Side-chain swaps in a minibinder against an Rrf2 family transcriptional regulator from Gemmatimonadota

Target sequence: MSRTAEHAVRALLYLAVNGPESVKASTIARELGAPANYMSKTLHALASAGILSSRRGPTGGFRLDVDPDRLTLADIIEVVDDPAPKDMCLVGNARCSDRTPCALHGRWKKVSNRVWEPLRSTTLADLLDGAGTTTT

Starting binder sequence: SRLRRYRRYIREAVEDIEDELAEAIEGGEDLEEVLDWVSDFAFDEIFSKVDDDDPEIMELVLRELRRRLRRRAERIRRRLQ

A model of the two together, with the target as the first chain:
Amino acid sequence: MSRTAEHAVRALLYLAVNGPESVKASTIARELGAPANYMSKTLHALASAGILSSRRGPTGGFRLDVDPDRLTLADIIEVVDDPAPKDMCLVGNARCSDRTPCALHGRWKKVSNRVWEPLRSTTLADLLDGAGTTTT
Amino acid sequence: SRLRRYRRYIREAVEDIEDELAEAIEGGEDLEEVLDWVSDFAFDEIFSKVDDDDPEIMELVLRELRRRLRRRAERIRRRLQ
């Protein structure tokens, strides 16, 4: 999981805990110890994808706009990482697929699925259930 | 100047938040509190677009944003008198 994806997950956990009120990007960056520019880019990417909403004003900022029970780690990674790791060929062949497999395609697909399947099944809500004891 | 690269971004960010600034000042909100959140939104807008993580530059940009927004707020307040 990339550093950008890590920041995204931590920001989403922060917003879920501190919701339903909106939180400014600068506040999130400060609380998480993240560079302000990376936090700004990450939050705007999540908002463009519909995961967050934003509004202006003294109580404005970003807030969750999705059900934490329905947002997976895979969803988050696909928004903030480009390209997503699961779509990459192990040997760097971007056109490797089930239709045009390289020599390692089948084995890589099995390894990739074992790594990616937990990400598809782990929701933000699942992390929240454990996060109160482990993410500080 | 060190802010030359940012002049257009700063101008556009200030223009983009101007309606919110005017609404807050016309509504009688505290000037320093308004400048705090308005400057924060303008700053966030700029750095959502620009790949620069130099803390000194980011501080200079924030200071310039606040300075420009204060001037505009003061013009609005004079009109209400």

All structures and effects described here were computed with a structure prediction model, not measured, and real binding may differ.

(1) Introducing E20R and K49D into the starting binder, which served as the initial reference, gave a large decline in predicted binding. No reliable complex was obtained. E20, in binder helix 1, had lain against target R56 and formed a salt bridge with it, whereas K49 in helix 2 had no stable contact. Placing a positive charge beside R56 was the likelier cause, although the swaps were not separated.

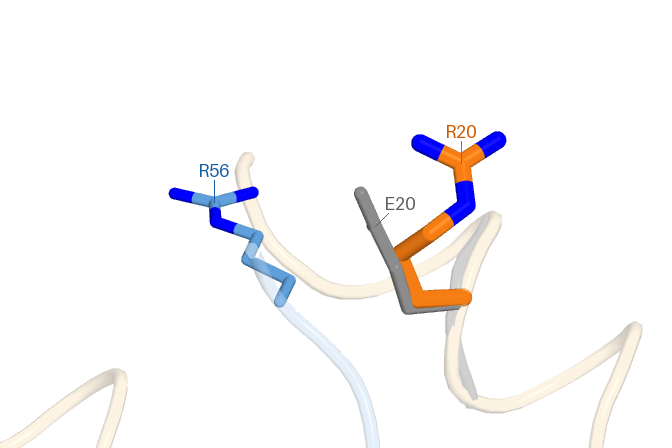
E20R overlaid on the reference pose near target R56, with the old side chain in gray, the new one in orange and target residues in blue. The close-ups each come from a single predicted structure, whose polar contacts are dashed; the description keeps to bonds found in a majority of the models.

(2) Following F41E, predicted binding was greatly reduced. In binder helix 2, F41 had rested on target K24, R55, R56, G60 and G61, a patch where glycines and the aliphatic stems of basic residues can accommodate a flat ring. With glutamate, the binder could not be placed with confidence, suggesting that a complementary charge was a poor substitute for this packing.

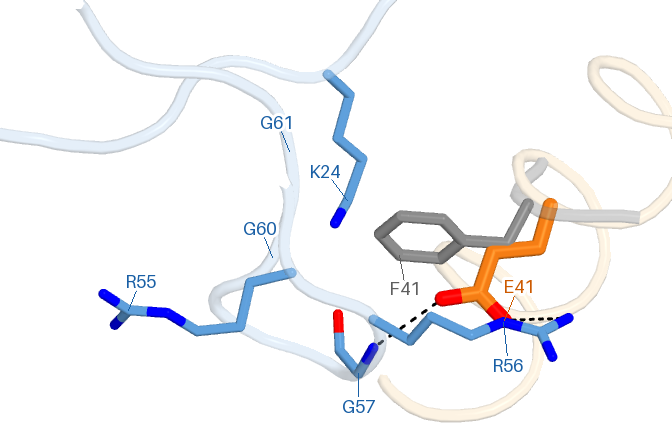
F41E with target K24, R55, R56, G57, G60 and G61.

(3) F47M with D51E was expected to strengthen binding, and this design became the reference. In helix 2, F47 had packed against target N37, while the more flexible methionine reached both A36 and N37 of that target helix. E51, in the following binder loop, kept the salt bridge to target K41. Binder V50 gained a backbone hydrogen bond to K41, and binder D16 lost its salt bridge to target R56. A closer fit along the target helix may explain the gain, but neither swap could be credited alone.

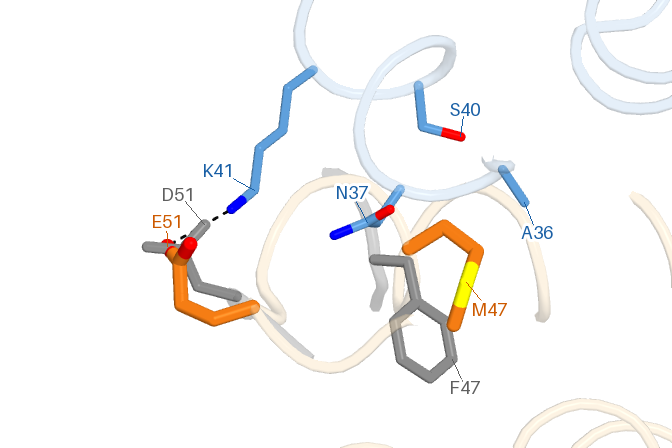
F47M and D51E with target A36, N37, S40 and K41.

(4) The binder with M47F and M58Q fell far below the reference in predicted binding and had no dependable pose. The first swap replaced the methionine lying on target A36 and N37; the second changed a helix 3 residue without persistent target contact. Since the starting binder had docked with F47, the ring alone seemed an incomplete explanation.

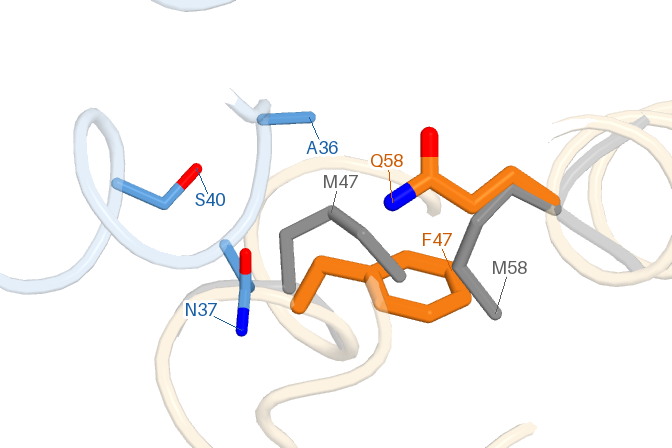
M47F and M58Q overlaid on the reference pose, with target A36, N37 and S40.

(5) Introducing D16A and F43L produced a steep decline in modelled binding. A16 in helix 1 retained the backbone hydrogen bond to target R56, and L43 in helix 2 lost only a marginal contact with target A36. Elsewhere, binder F41 lost contact with target K24, binder E45 with target R56, and binder M47 with target A36. These scattered losses suggested a shift of helix 2, which could not be assigned to either swap.

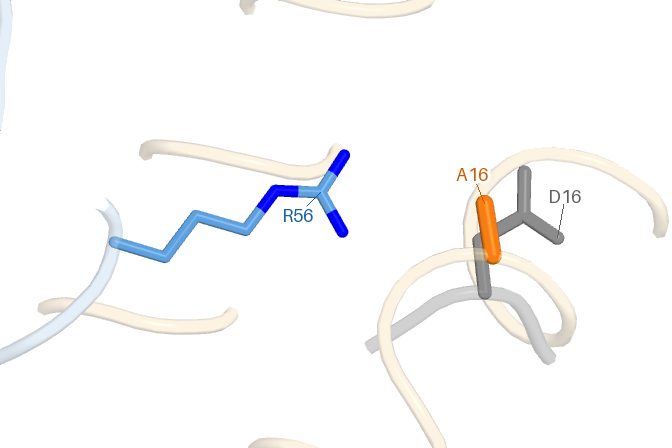
D16A with target R56.

(6) Following M58K, binding was predicted to be much weaker, with no credible docking. M58 in helix 3 had made no lasting contact with the target, so no lost interaction accounted for the result. Lysine may have altered how the binder's own helices packed in this sequence context.

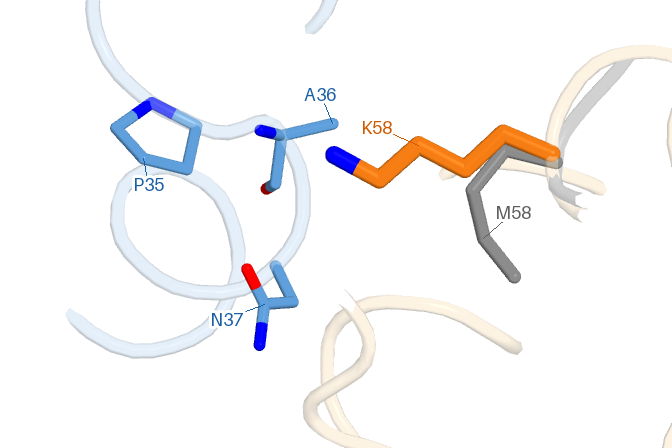
M58K overlaid on the reference pose, with target P35, A36 and N37.

(7) E20D with M47Y was expected to weaken binding severely. The complex was no longer well defined. Aspartate kept the charge of E20 but shortened its reach toward target R56, while tyrosine put a rigid ring where methionine had fitted against target A36 and N37. Either change could have been responsible.

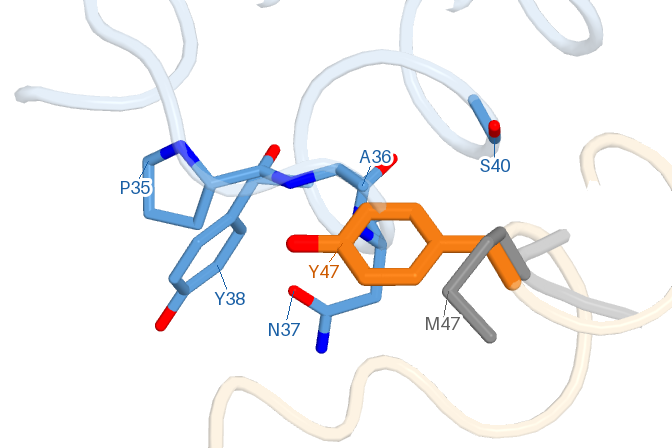
M47Y overlaid on the reference pose, with target P35, A36, N37, Y38 and S40.

(8) The binder with D16E and E51D roughly matched the reference in predicted binding and was not carried forward. E16 formed a salt bridge with target R56 in place of a backbone hydrogen bond, while binder E45 lost its own bridge to that arginine. D51 stayed paired with target K41 and added a backbone hydrogen bond to target N37, and binder F43 packed against target A36. Gains and losses appeared to cancel.

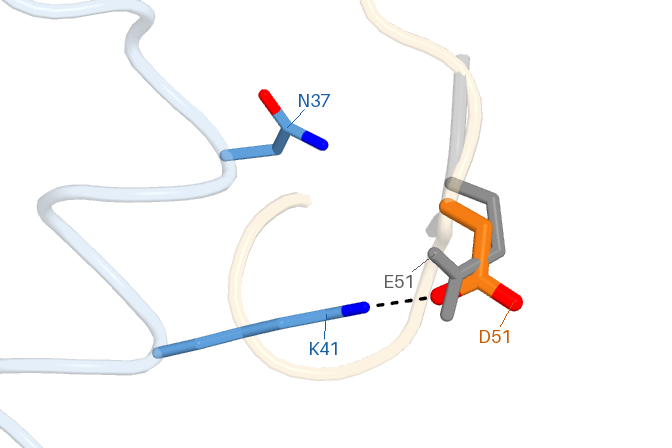
E51D with target N37 and K41.

(9) Introducing F41E, this time into the reference carrying M47 and E51, gave a decline in predicted binding. The glutamate formed salt bridges with target K24 and R56, lay against R56 and hydrogen-bonded to the backbone of target G57. However, the ring's contacts with target R55, G60 and G61 disappeared, as did the packing of binder I17 on target R56 and of binder S48 on target S40. Ion pairs carry a desolvation cost and apparently did not repay the lost packing.

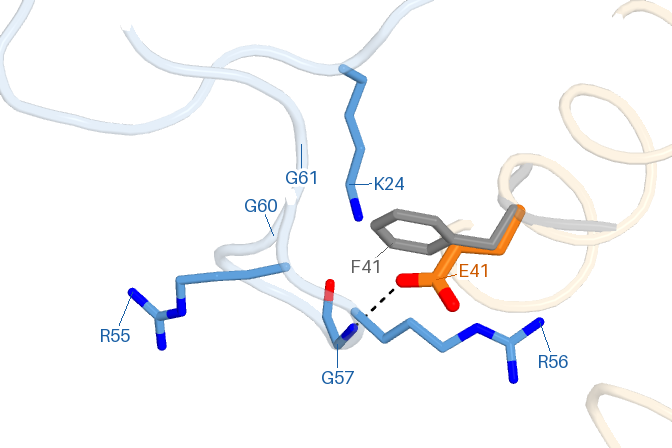
F41E with target K24, R55, R56, G57, G60 and G61.

(10) Following S48F and D53P, modelled binding was sharply reduced and the binder's placement became uncertain. S48 in helix 2 had sat against target S40 and H44, and D53 in the binder loop had only grazed target N37. The ring added bulk at the interface and the proline restricted the loop backbone, but their effects could not be distinguished.

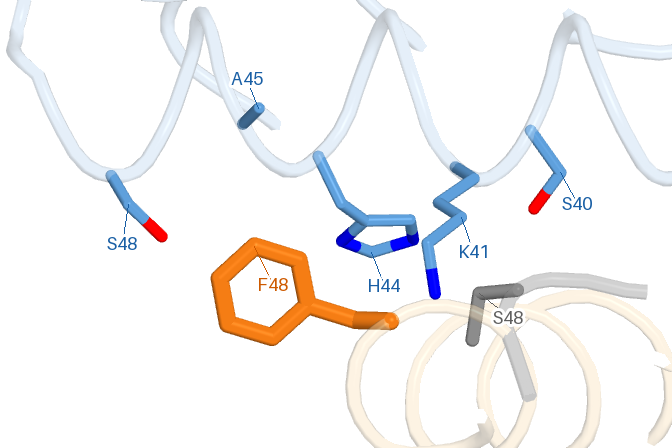
S48F with target S40, K41, H44, A45 and S48.

(11) D40I with E51D was expected to weaken binding greatly, and no convincing pose emerged. D40 in helix 2 had hydrogen-bonded to target S26, which an isoleucine side chain cannot do. Because D51 had paired with target K41 in both the starting binder and design 8, D40I was the more probable cause.

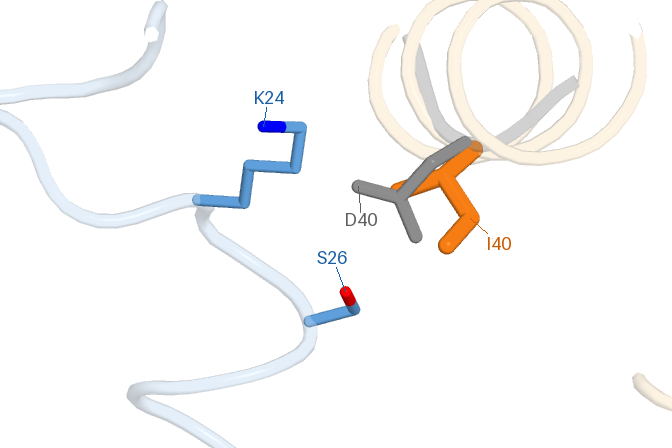
D40I overlaid on the reference pose, with target K24 and S26.

(12) The binder with D44T was predicted to bind far less well than the reference. D44, in helix 2, had packed on target A25 and hydrogen-bonded to target S40 and H44, linking two target helices. Threonine gave no trustworthy complex, presumably because its neutral, branched side chain could not reproduce the carboxylate's bonding geometry.

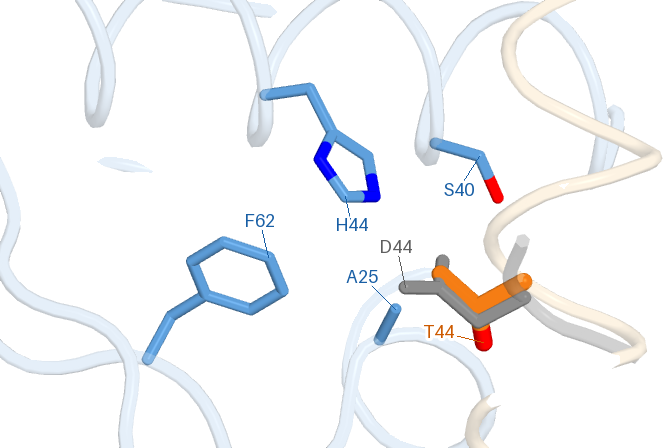
D44T with target A25, S40, H44 and F62.

(13) Introducing D44E and D52E caused a large decline in computed binding, again without a settled pose. Both swaps kept the charge and added one methylene group. Binder D52 had only brushed target N37 from the loop, so the likelier problem was that E44 was too long for the site between target A25, S40 and H44.

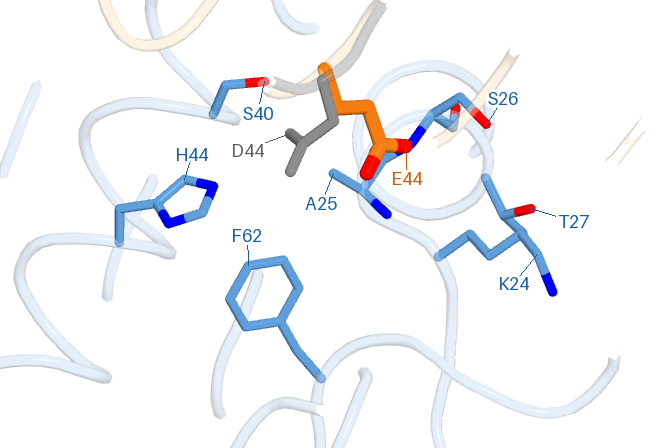
D44E overlaid on the reference pose, with target K24, A25, S26, T27, S40, H44 and F62.

(14) Following I17R and V50I, predicted binding was heavily reduced, and the docking was unreliable. I17 in helix 1 had packed against target R56, so arginine there replaced a nonpolar neighbor with a like charge. Binder V50 had bonded to target K41 through its backbone, which isoleucine could in principle also do. Repulsion from R56 was therefore plausible, though not isolated.

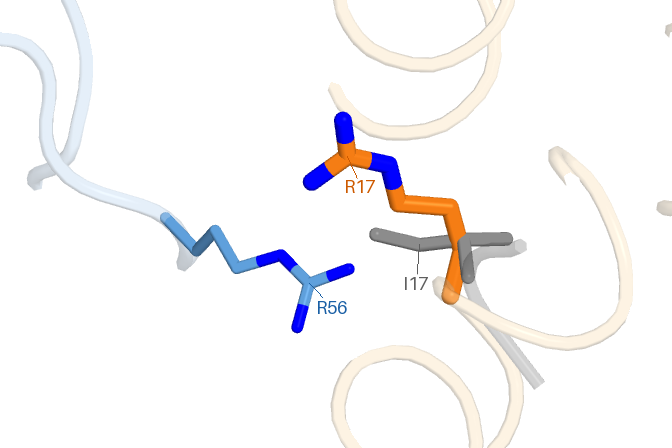
I17R with target R56.

(15) M47T was expected to weaken binding substantially, and the binder had no well-supported position on the target. Threonine is shorter and more polar than methionine and probably could not cover target A36 and N37. Its branching close to the backbone may also have destabilized binder helix 2.

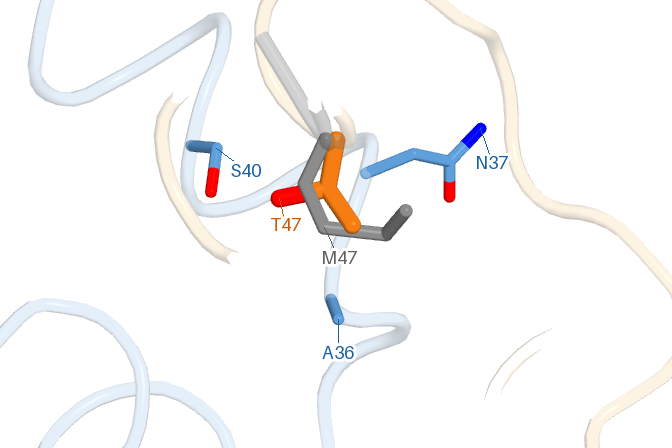
M47T overlaid on the reference pose, with target A36, N37 and S40.

(16) The binder with S48Y was predicted to outbind the reference and replaced it. Serine had packed on target S40 and H44; tyrosine packed on target K41 and H44 and made a backbone hydrogen bond to S40. Binder D16 regained its salt bridge to target R56, while binder E45 and E51 lost theirs to target R56 and K41, respectively. The broader ring surface apparently outweighed those losses. Tolerance of a ring here also pointed to D53P, or the missing hydroxyl, as the difficulty in design 10.

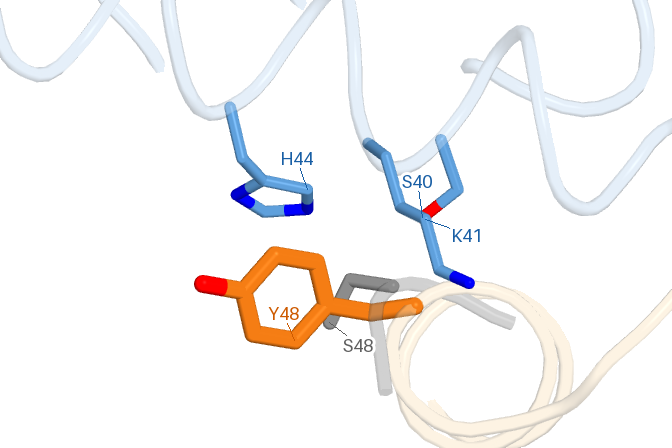
S48Y with target S40, K41 and H44.

(17) Introducing F43S gave essentially no shift in predicted binding, and the reference was kept. Serine gave up the faint contact of F43 with target A36, while binder F41 added packing on target G57 and binder Y48 a backbone hydrogen bond to target K41. Position 43 thus appeared peripheral in this background.

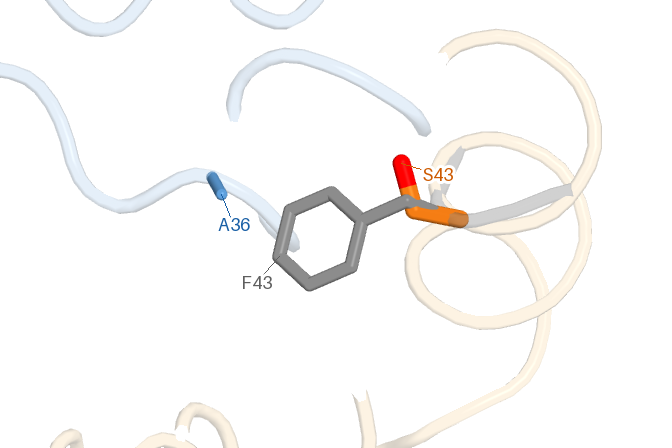
F43S with target A36.

(18) Following D16E, modelled binding was reduced. Both aspartate and glutamate formed a salt bridge with target R56, so the contacts did not explain the decline. The same swap had been part of the neutral design 8, but with a second swap and a different reference.

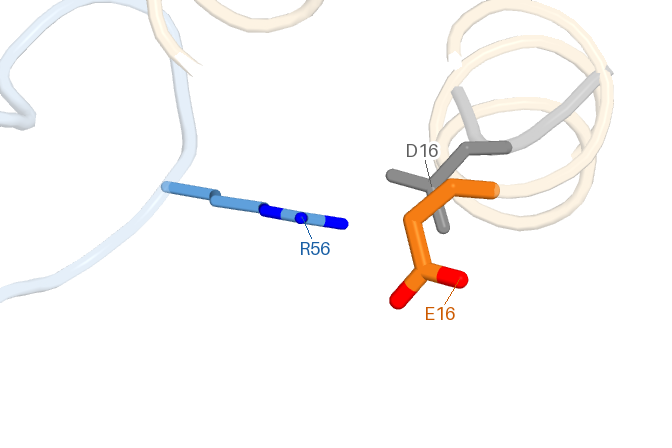
D16E with target R56.

(19) V50T with M58K was expected to strengthen binding, and both swaps were retained. In the binder loop, T50 kept valine's backbone hydrogen bonds to target N37 and K41 and added a further bond to N37, consistent with its new hydroxyl. K58 also hydrogen-bonded to N37 from helix 3. Binder M47 gained backbone bonds to target N37 and K41, and the salt bridge with target R56 passed from binder D16 to E45. Since M58K alone had been strongly unfavorable in design 6, its effect probably depended on T50, Y48 or both.

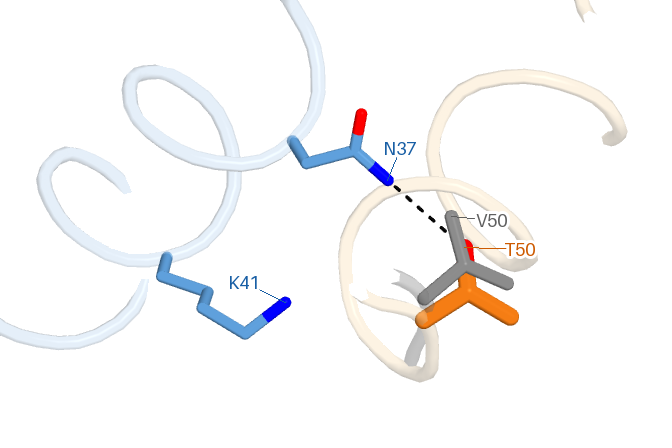
V50T with target N37 and K41.

Design 19 was the best overall. It carried F47M, S48Y, V50T, D51E and M58K, had a confidently modelled interface, and was predicted to bind far better than the starting binder.

Final binder sequence: SRLRRYRRYIREAVEDIEDELAEAIEGGEDLEEVLDWVSDFAFDEIMYKTEDDDPEIKELVLRELRRRLRRRAERIRRRLQ

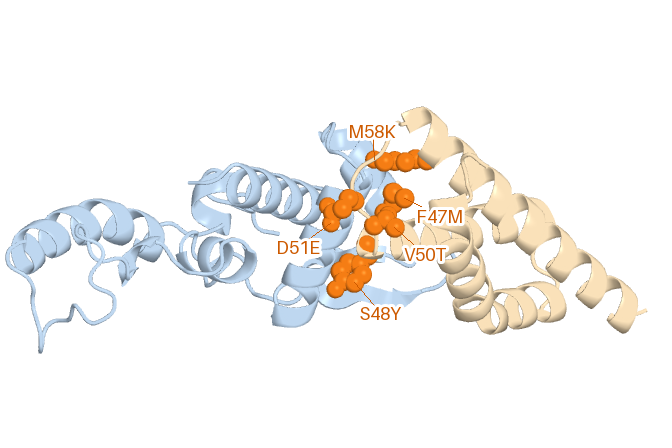
The final complex, with the target in pale blue, the binder in pale orange and side chains that differ from the start as orange spheres.

The predictions favored a binder that covered two target regions, chiefly with helix 2. Around target R56 and the adjoining glycine-containing loop, they favored an aromatic ring at binder position 41, supported by nonpolar I17 and acidic D16, E20 and E45. Binder W37 lay on target G57 and P58, although it was never varied. Along the target helix from A36 to H44, they favored aspartate at binder position 44, flexible methionine at 47 and tyrosine at 48, with T50 and K58 together offering hydrogen bonds to target N37. Binder position 51 accommodated either acid, and position 43 tolerated serine.

The predictions most clearly disfavored glutamate at binder position 41, threonine at 44 or 47, and lysine at 58 without the accompanying changes; lengthening D16 also appeared unhelpful. Paired swaps argued less directly against arginines near target R56, a shorter acid at binder position 20, a longer one at 44, isoleucine at 40 and proline at 53. Overall, close packing and well-placed hydrogen bonds were favored over additional salt bridges.